# Editing a helical minibinder against a Flavobacterium DUF1573 protein

The starting design is a helical minibinder of 92 residues that rests its second and third helices against strands and a loop of its target, a DUF1573 domain-containing protein from Flavobacterium.

Target sequence, possibly a single domain of the protein: MNFAQSGAKIEFLNKDNTIDFGTIFKEKDSGIRFFEFRNTGDLPLIISNVQSTCSCMVFSKPTEPILPGKTGKIEVKYNLTQGTIRKTITVESNAINYDNGKIPLKVKGEVIK

Starting binder: SEEDFEELLENMDENEFQQFLEDQKKSDKGIKDIYMDVKILLEDNGVPERAKKIVLNDLAKAKNKAEALKVLEYYLEKIKEAKRRARLRKKR

All structures and outcomes here are computed, so treat them as plausible predictions that no experiment has checked.

On the binder's second helix, Glu16 lies against target Cys54 and forms a salt bridge with target Lys87. Binder Phe20, on the same helix, touches the target's loop residue Thr53.

The third helix supplies the other main contacts. Binder Asp33 pairs with target Lys102, while binder Ile40 and Leu41 both meet target Thr53, with Ile40 also reaching target Thr88. Binder Asp44 sits along the target strand that carries Arg86, Lys87 and Thr88, and hydrogen-bonds to both the backbone and the side chain of that threonine.

Each variant is built from and compared with the current lead, meaning the best design so far. At first, that is the starting design.

## Ile40His

All told, the Ile40His variant is predicted to bind the target far more weakly. Isoleucine places a branched hydrocarbon against target Thr53 and Thr88, each of which offers a methyl group for nonpolar contact. Histidine substitutes a flat, polar ring, and the binder can no longer be placed reliably on the target. The ring probably fits these threonines poorly, though without a dependable structure this remains an inference. Ile40 stays.

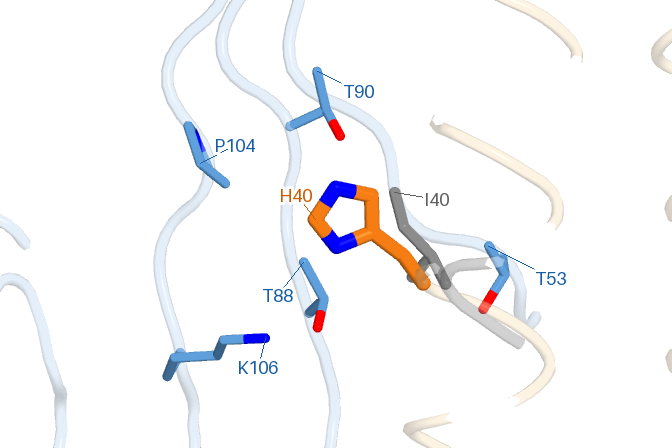
Ile40His, with the old side chain in gray, the new one in orange, and target Thr53, Thr88, Thr90, Pro104 and Lys106 in blue. The close-ups each come from a single predicted structure, whose polar contacts are dashed; the text goes by what most predictions agree on, which may be fewer bonds.

## Glu16His

Due to Glu16His, the modelled interaction is severely undermined. The binder's glutamate touches target Cys54 and offers a negative charge to target Lys87. Histidine is mostly uncharged at neutral pH, so it is unlikely to replace that salt bridge. No trustworthy arrangement of the complex emerges, and the edit is dropped.

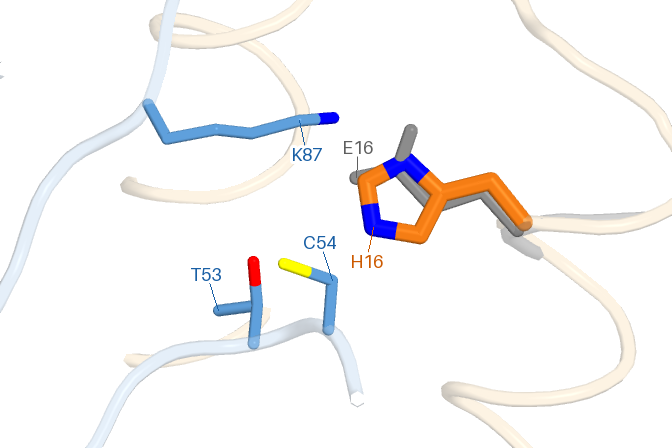
Glu16His laid onto the earlier design's pose, near target Thr53, Cys54 and Lys87.

## Glu16Gly

After Glu16Gly, the predicted interface with the target is much less stable, and the binder's position becomes uncertain. Glycine has no side chain with which to reach target Cys54 or Lys87. Its flexible backbone also tends to destabilize helices, so the cost could come from lost contacts, a looser second helix, or both. The starting design remains the current lead.

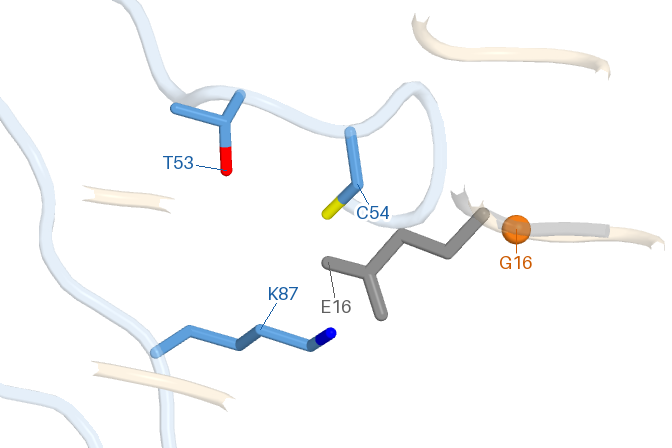
Glu16Gly, shown with target Thr53, Cys54 and Lys87.

## Glu16Tyr

For the Glu16Tyr variant, computed binding to the target is far worse. Tyrosine has ample surface to lay against target Cys54, but no negative charge for target Lys87, and the variant finds no well-defined placement. Extra bulk apparently cannot stand in for what glutamate provides, and the edit is set aside.

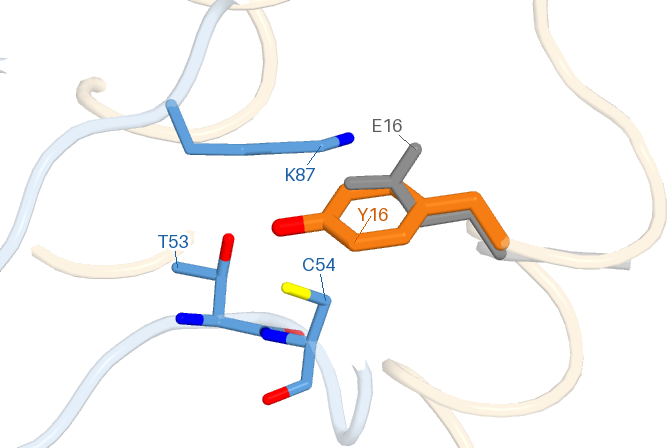
Glu16Tyr superimposed on the earlier design's pose, beside target Thr53, Cys54 and Lys87.

## Gln19Trp

Overall, the Gln19Trp variant is expected to bind much more weakly. Binder Gln19, on the second helix, only grazes target Ser55, yet with tryptophan there the binding geometry is unresolved. The slight original contact does not explain so large a loss. One possibility is that this edge of the interface lacks room for an indole ring. Gln19 is retained.

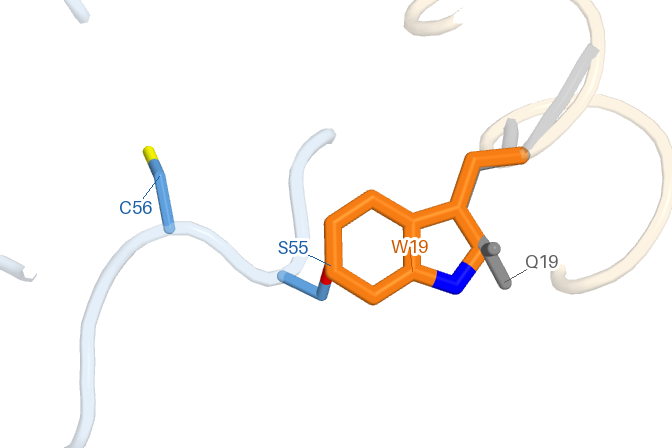
Gln19Trp laid onto the earlier design's pose, with target Ser55 and Cys56.

## Asp33Phe

The Asp33Phe edit badly undermines the predicted interaction. Aspartate on the binder's third helix forms a salt bridge with target Lys102. Phenylalanine removes the charge and puts a large nonpolar ring in its place, leaving no reliable picture of the complex. Loss of the charge pair is a likely cause, although the added bulk may contribute. The current lead keeps Asp33.

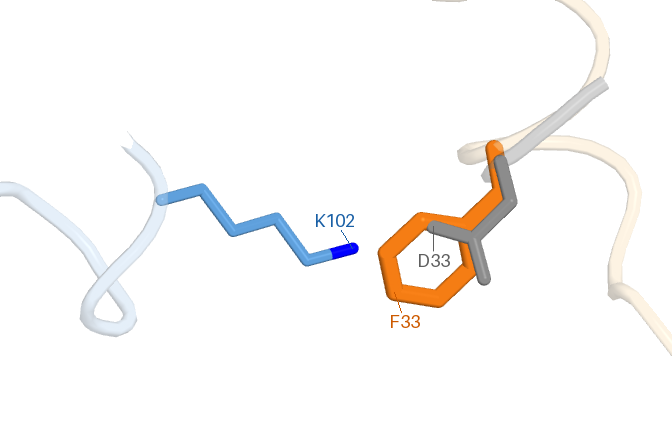
Asp33Phe next to target Lys102.

## Leu41Glu

The modelled interface after Leu41Glu is plausibly less stable, a clear loss though a smaller one than those above. Leucine gives target Thr53 a nonpolar neighbor, whereas the glutamate variant has no settled position on the target. A carboxylate pays a price for shedding water, and a threonine probably offers too little in return. The edit is not carried forward.

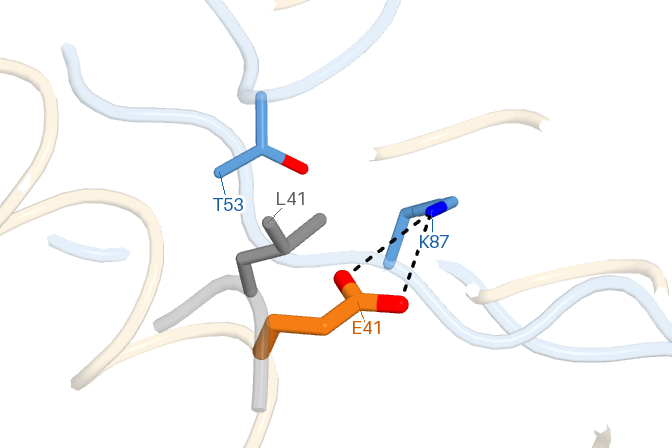
Leu41Glu, with target Thr53 and Lys87.

## Glu16Asp

For the Glu16Asp variant, binding is predicted to be far worse. Aspartate keeps the negative charge but is one methylene group shorter, and even this small change leaves the binder's placement in doubt. Charge alone therefore seems insufficient. The side chain may need glutamate's length to touch target Cys54 while reaching target Lys87, so Glu16 stays.

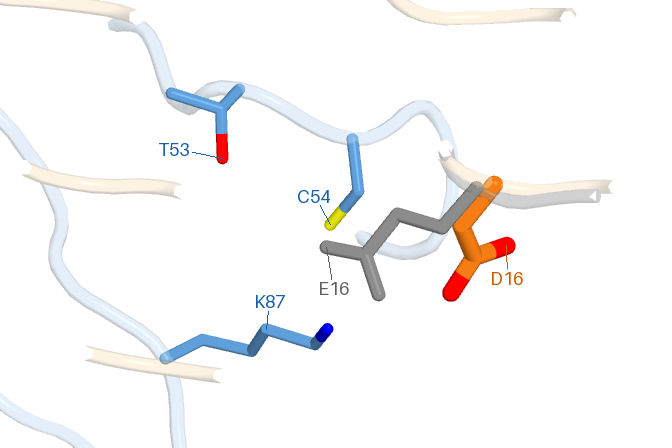
Glu16Asp overlaid on the earlier design's pose, with target Thr53, Cys54 and Lys87.

## Glu16Gln

All told, the Glu16Gln variant is computed to bind the target far more weakly. Glutamine has nearly the length and shape of glutamate, but its neutral amide cannot form a salt bridge with target Lys87. It yields no dependable complex and is discarded. Read alongside Glu16Asp, it suggests that the position needs reach and charge together.

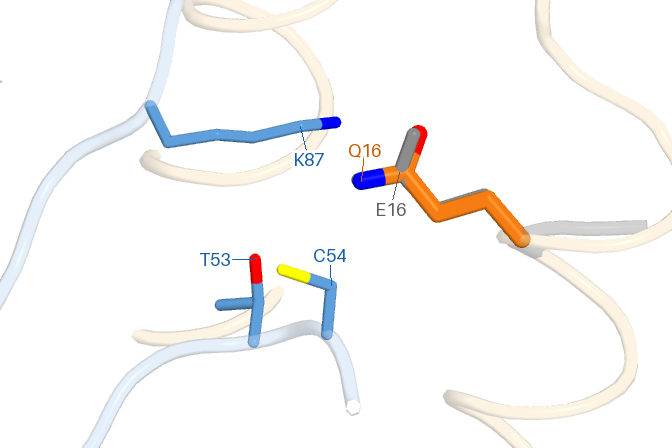
Glu16Gln placed on the earlier design's pose, near target Thr53, Cys54 and Lys87.

## Glu16Met

With Glu16Met, the predicted interaction is greatly weakened. Methionine is long and flexible and could in principle lie against target Cys54, but it offers target Lys87 no opposite charge. How this variant would sit is unclear. The result fits the idea that length needs a carboxylate at its end, and the current lead is unchanged.

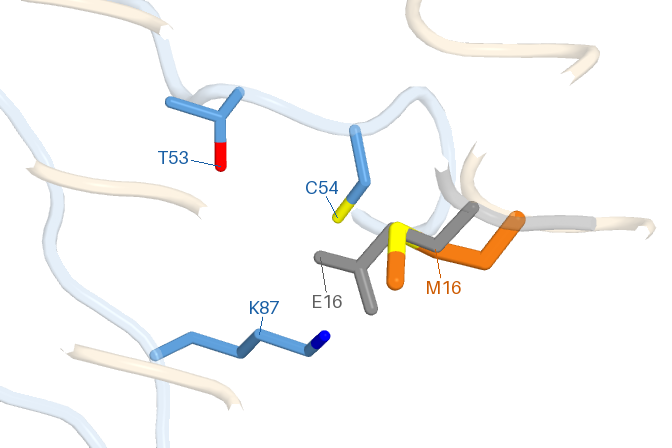
Glu16Met alongside target Thr53, Cys54 and Lys87.

## Glu16Val

The interface after Glu16Val is expected to be much less stable. Valine is short and uncharged, and its branching close to the backbone suits a helix less well than glutamate does. It cannot preserve the salt bridge to target Lys87, and no convincing binding arrangement appears. The starting design is still the current lead.

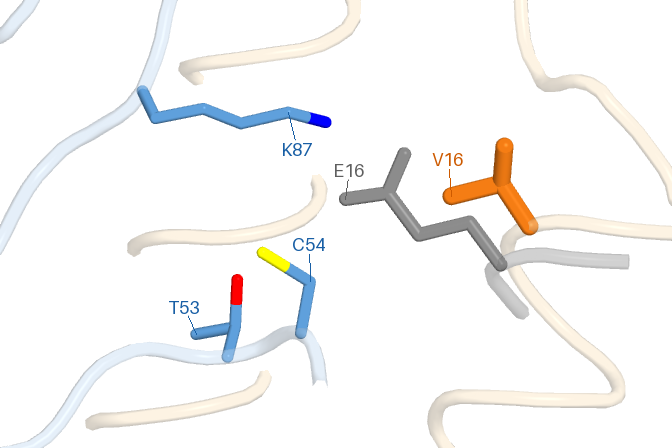
Glu16Val, with target Thr53, Cys54 and Lys87 nearby.

## Met36Trp

For the Met36Trp variant, predicted binding to the target is better. Methionine at this position on the third helix makes no consistent contact with the target. Tryptophan lies against target Thr90, Lys102 and Pro104, and also hydrogen-bonds to Thr90.

This patch suits an indole. The broad ring can cover a proline and the hydrocarbon part of a lysine, while its NH group can donate a hydrogen bond to a threonine. These added contacts probably account for the gain, and the Met36Trp variant becomes the current lead.

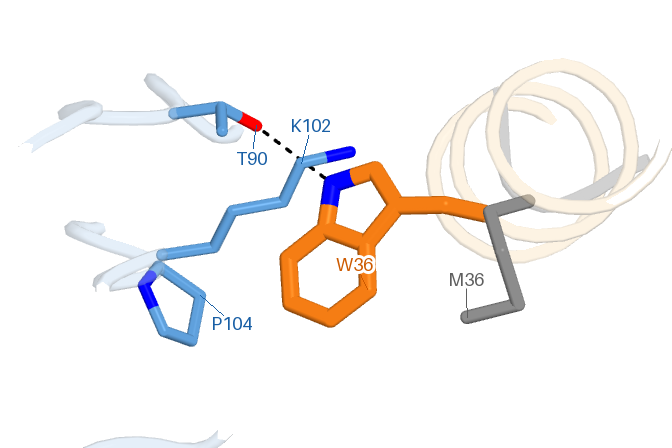
Met36Trp, with target Thr90, Lys102 and Pro104.

## Asp44Trp

Taken as a whole, the Asp44Trp variant is predicted to bind far more weakly than the new lead. Aspartate touches target Lys87 and Thr88 and hydrogen-bonds to the backbone and side chain of Thr88. Tryptophan spreads across target Arg86, Lys87, Thr88 and Lys106, but loses those hydrogen bonds.

The whole binder also shifts. Its Glu16 leaves target Lys87 to touch and pair with target Arg86, its Asp23 meets target Cys54, and its Asp33 loses the salt bridge to target Lys102. Asp44 seems to hold the binder in register, a role that broader surface contact does not replace. The edit is dropped.

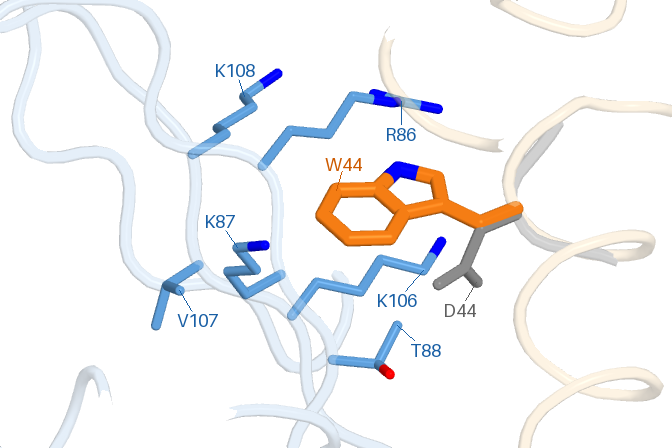
Asp44Trp with the old binder laid onto the new pose, showing target Arg86, Lys87, Thr88 and Lys106 among others.

## Phe20Tyr

Due to Phe20Tyr, the modelled interaction is reinforced. Phenylalanine rests against target Thr53, while tyrosine, with its added hydroxyl, only brushes it. Elsewhere, binder Lys29 gains a hydrogen bond to target Gln51, and binder Leu41 recovers the contact with target Thr53 that it had in the starting design.

The ring's own contacts do not explain the improvement, which may come from small adjustments around it. Tyr20 joins Trp36 in the current lead.

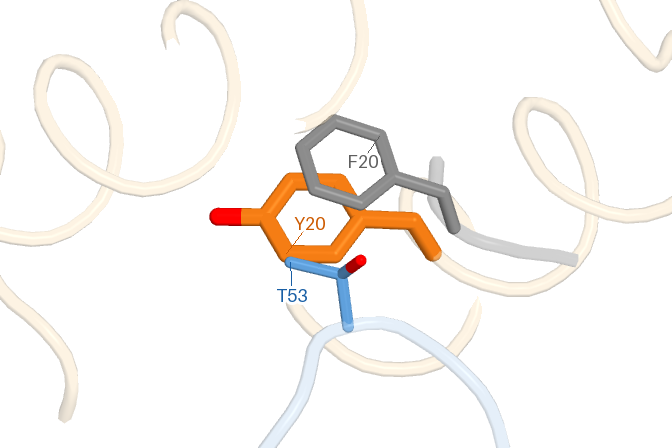
Phe20Tyr beside target Thr53.

## Leu41Met

After Leu41Met, the computed interface is plausibly more stable. Both side chains touch target Thr53, but in the methionine variant binder Glu16 also rests against that threonine and hydrogen-bonds to it.

Unlike the glutamate tried here earlier, methionine keeps the position nonpolar. It is also unbranched and more flexible than leucine, which may let the binder settle more closely around the target's loop. Met41 is carried forward with Tyr20 and Trp36.

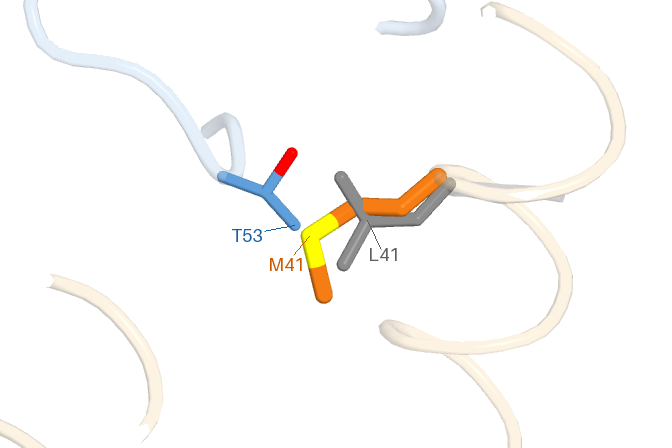
Leu41Met beside target Thr53.

## Leu88Ala

For the Leu88Ala variant, expected binding is about the same. Binder position 88 lies on the fifth helix, where neither leucine nor alanine makes lasting contact with the target. Trimming this side chain presumably takes nothing from the interface. With no clear gain, the current lead keeps Leu88.

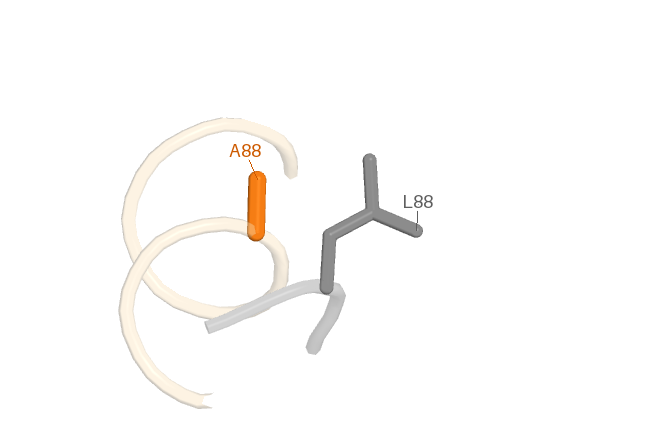
Leu88Ala on the binder, with no target residue close enough to be drawn.

## Lys90Leu

All told, the Lys90Leu variant is predicted to bind much as the current lead does. This edit, also on the binder's fifth helix, exchanges a positive side chain for a nonpolar one. Neither engages the target consistently, which probably explains why the change in chemistry matters so little. The edit is not kept.

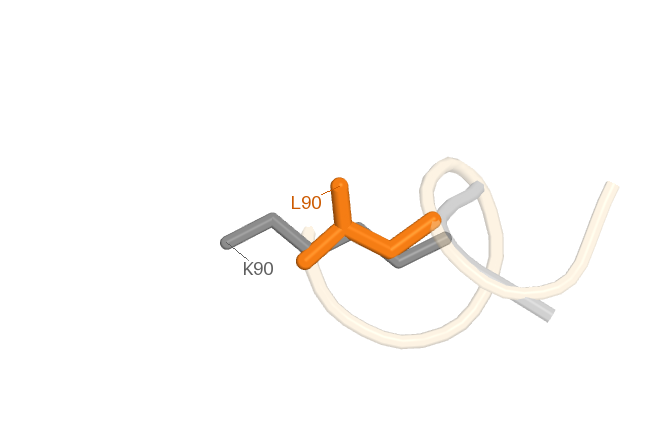
Lys90Leu on the binder, with no target residue near enough to show.

## Trp36Leu

Due to Trp36Leu, the predicted interaction is sharply undermined. Leucine keeps neither tryptophan's contacts with target Thr90, Lys102 and Pro104 nor its hydrogen bond to Thr90. A backbone hydrogen bond from binder Glu43 to target Arg86 also disappears.

Like the original methionine, leucine is hydrophobic yet fails to engage this patch. The position therefore seems to need the indole's size, its hydrogen bond, or both. Trp36 stays.

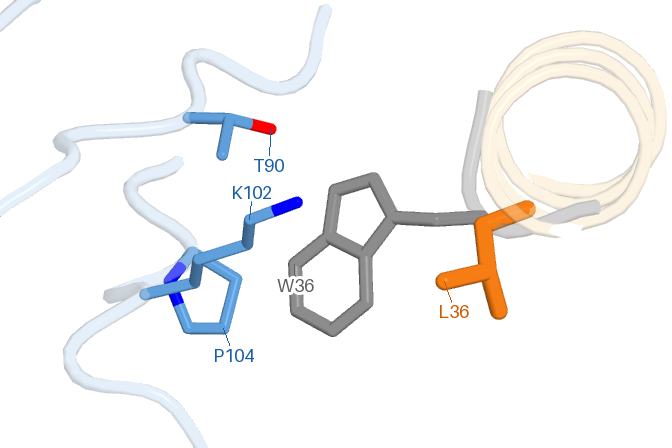
Trp36Leu, with target Thr90, Lys102 and Pro104.

## The resulting design

The best design overall combines Phe20Tyr, Met36Trp and Leu41Met. It is predicted to bind far better than the starting design, and its interface is modelled with confidence.

Final binder: SEEDFEELLENMDENEFQQYLEDQKKSDKGIKDIYWDVKIMLEDNGVPERAKKIVLNDLAKAKNKAEALKVLEYYLEKIKEAKRRARLRKKR

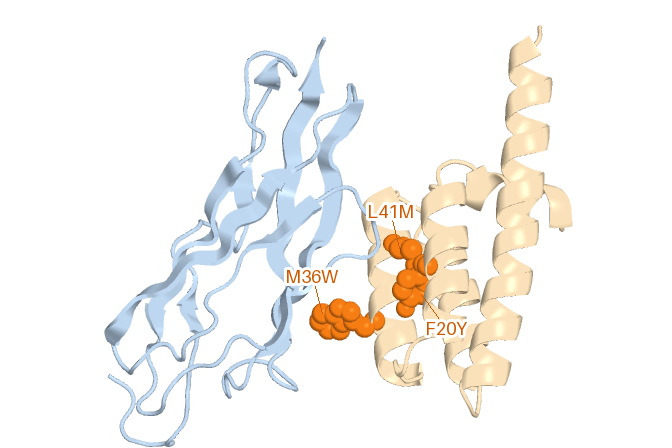
The whole final complex, with the target in pale blue, the binder in pale orange, and the side chains that differ from the start as orange spheres.

## What this target wants from a binder

The predictions favor well-placed acidic side chains facing the target's strands. Binder Glu16 pairs with target Lys87 and appears to need both its charge and its length, since every replacement tried fares far worse. Binder Asp33 pairs with target Lys102, and binder Asp44 hydrogen-bonds to target Thr88, close to the backbone hydrogen bond between binder Glu43 and target Arg86.

They also favor tryptophan at binder position 36, covering target Thr90, Lys102 and Pro104. Around target Thr53, the preferred binder residues are tyrosine at 20 and a flexible, nonpolar methionine at 41. Both touch that threonine in the final complex, as does binder Asp37, while the nonpolar binder Ile40 rests on target Thr88.

On the binder, the predictions argue against replacing Glu16, trading Asp33 or Asp44 for aromatic rings, putting histidine at 40 or glutamate at 41, and shrinking Trp36 to leucine. The edits tried on the fifth helix make little difference. The value of bulk depends on its place: tryptophan is favored at 36, where it adds contacts with the target's strands, and is best avoided at 19 and 44.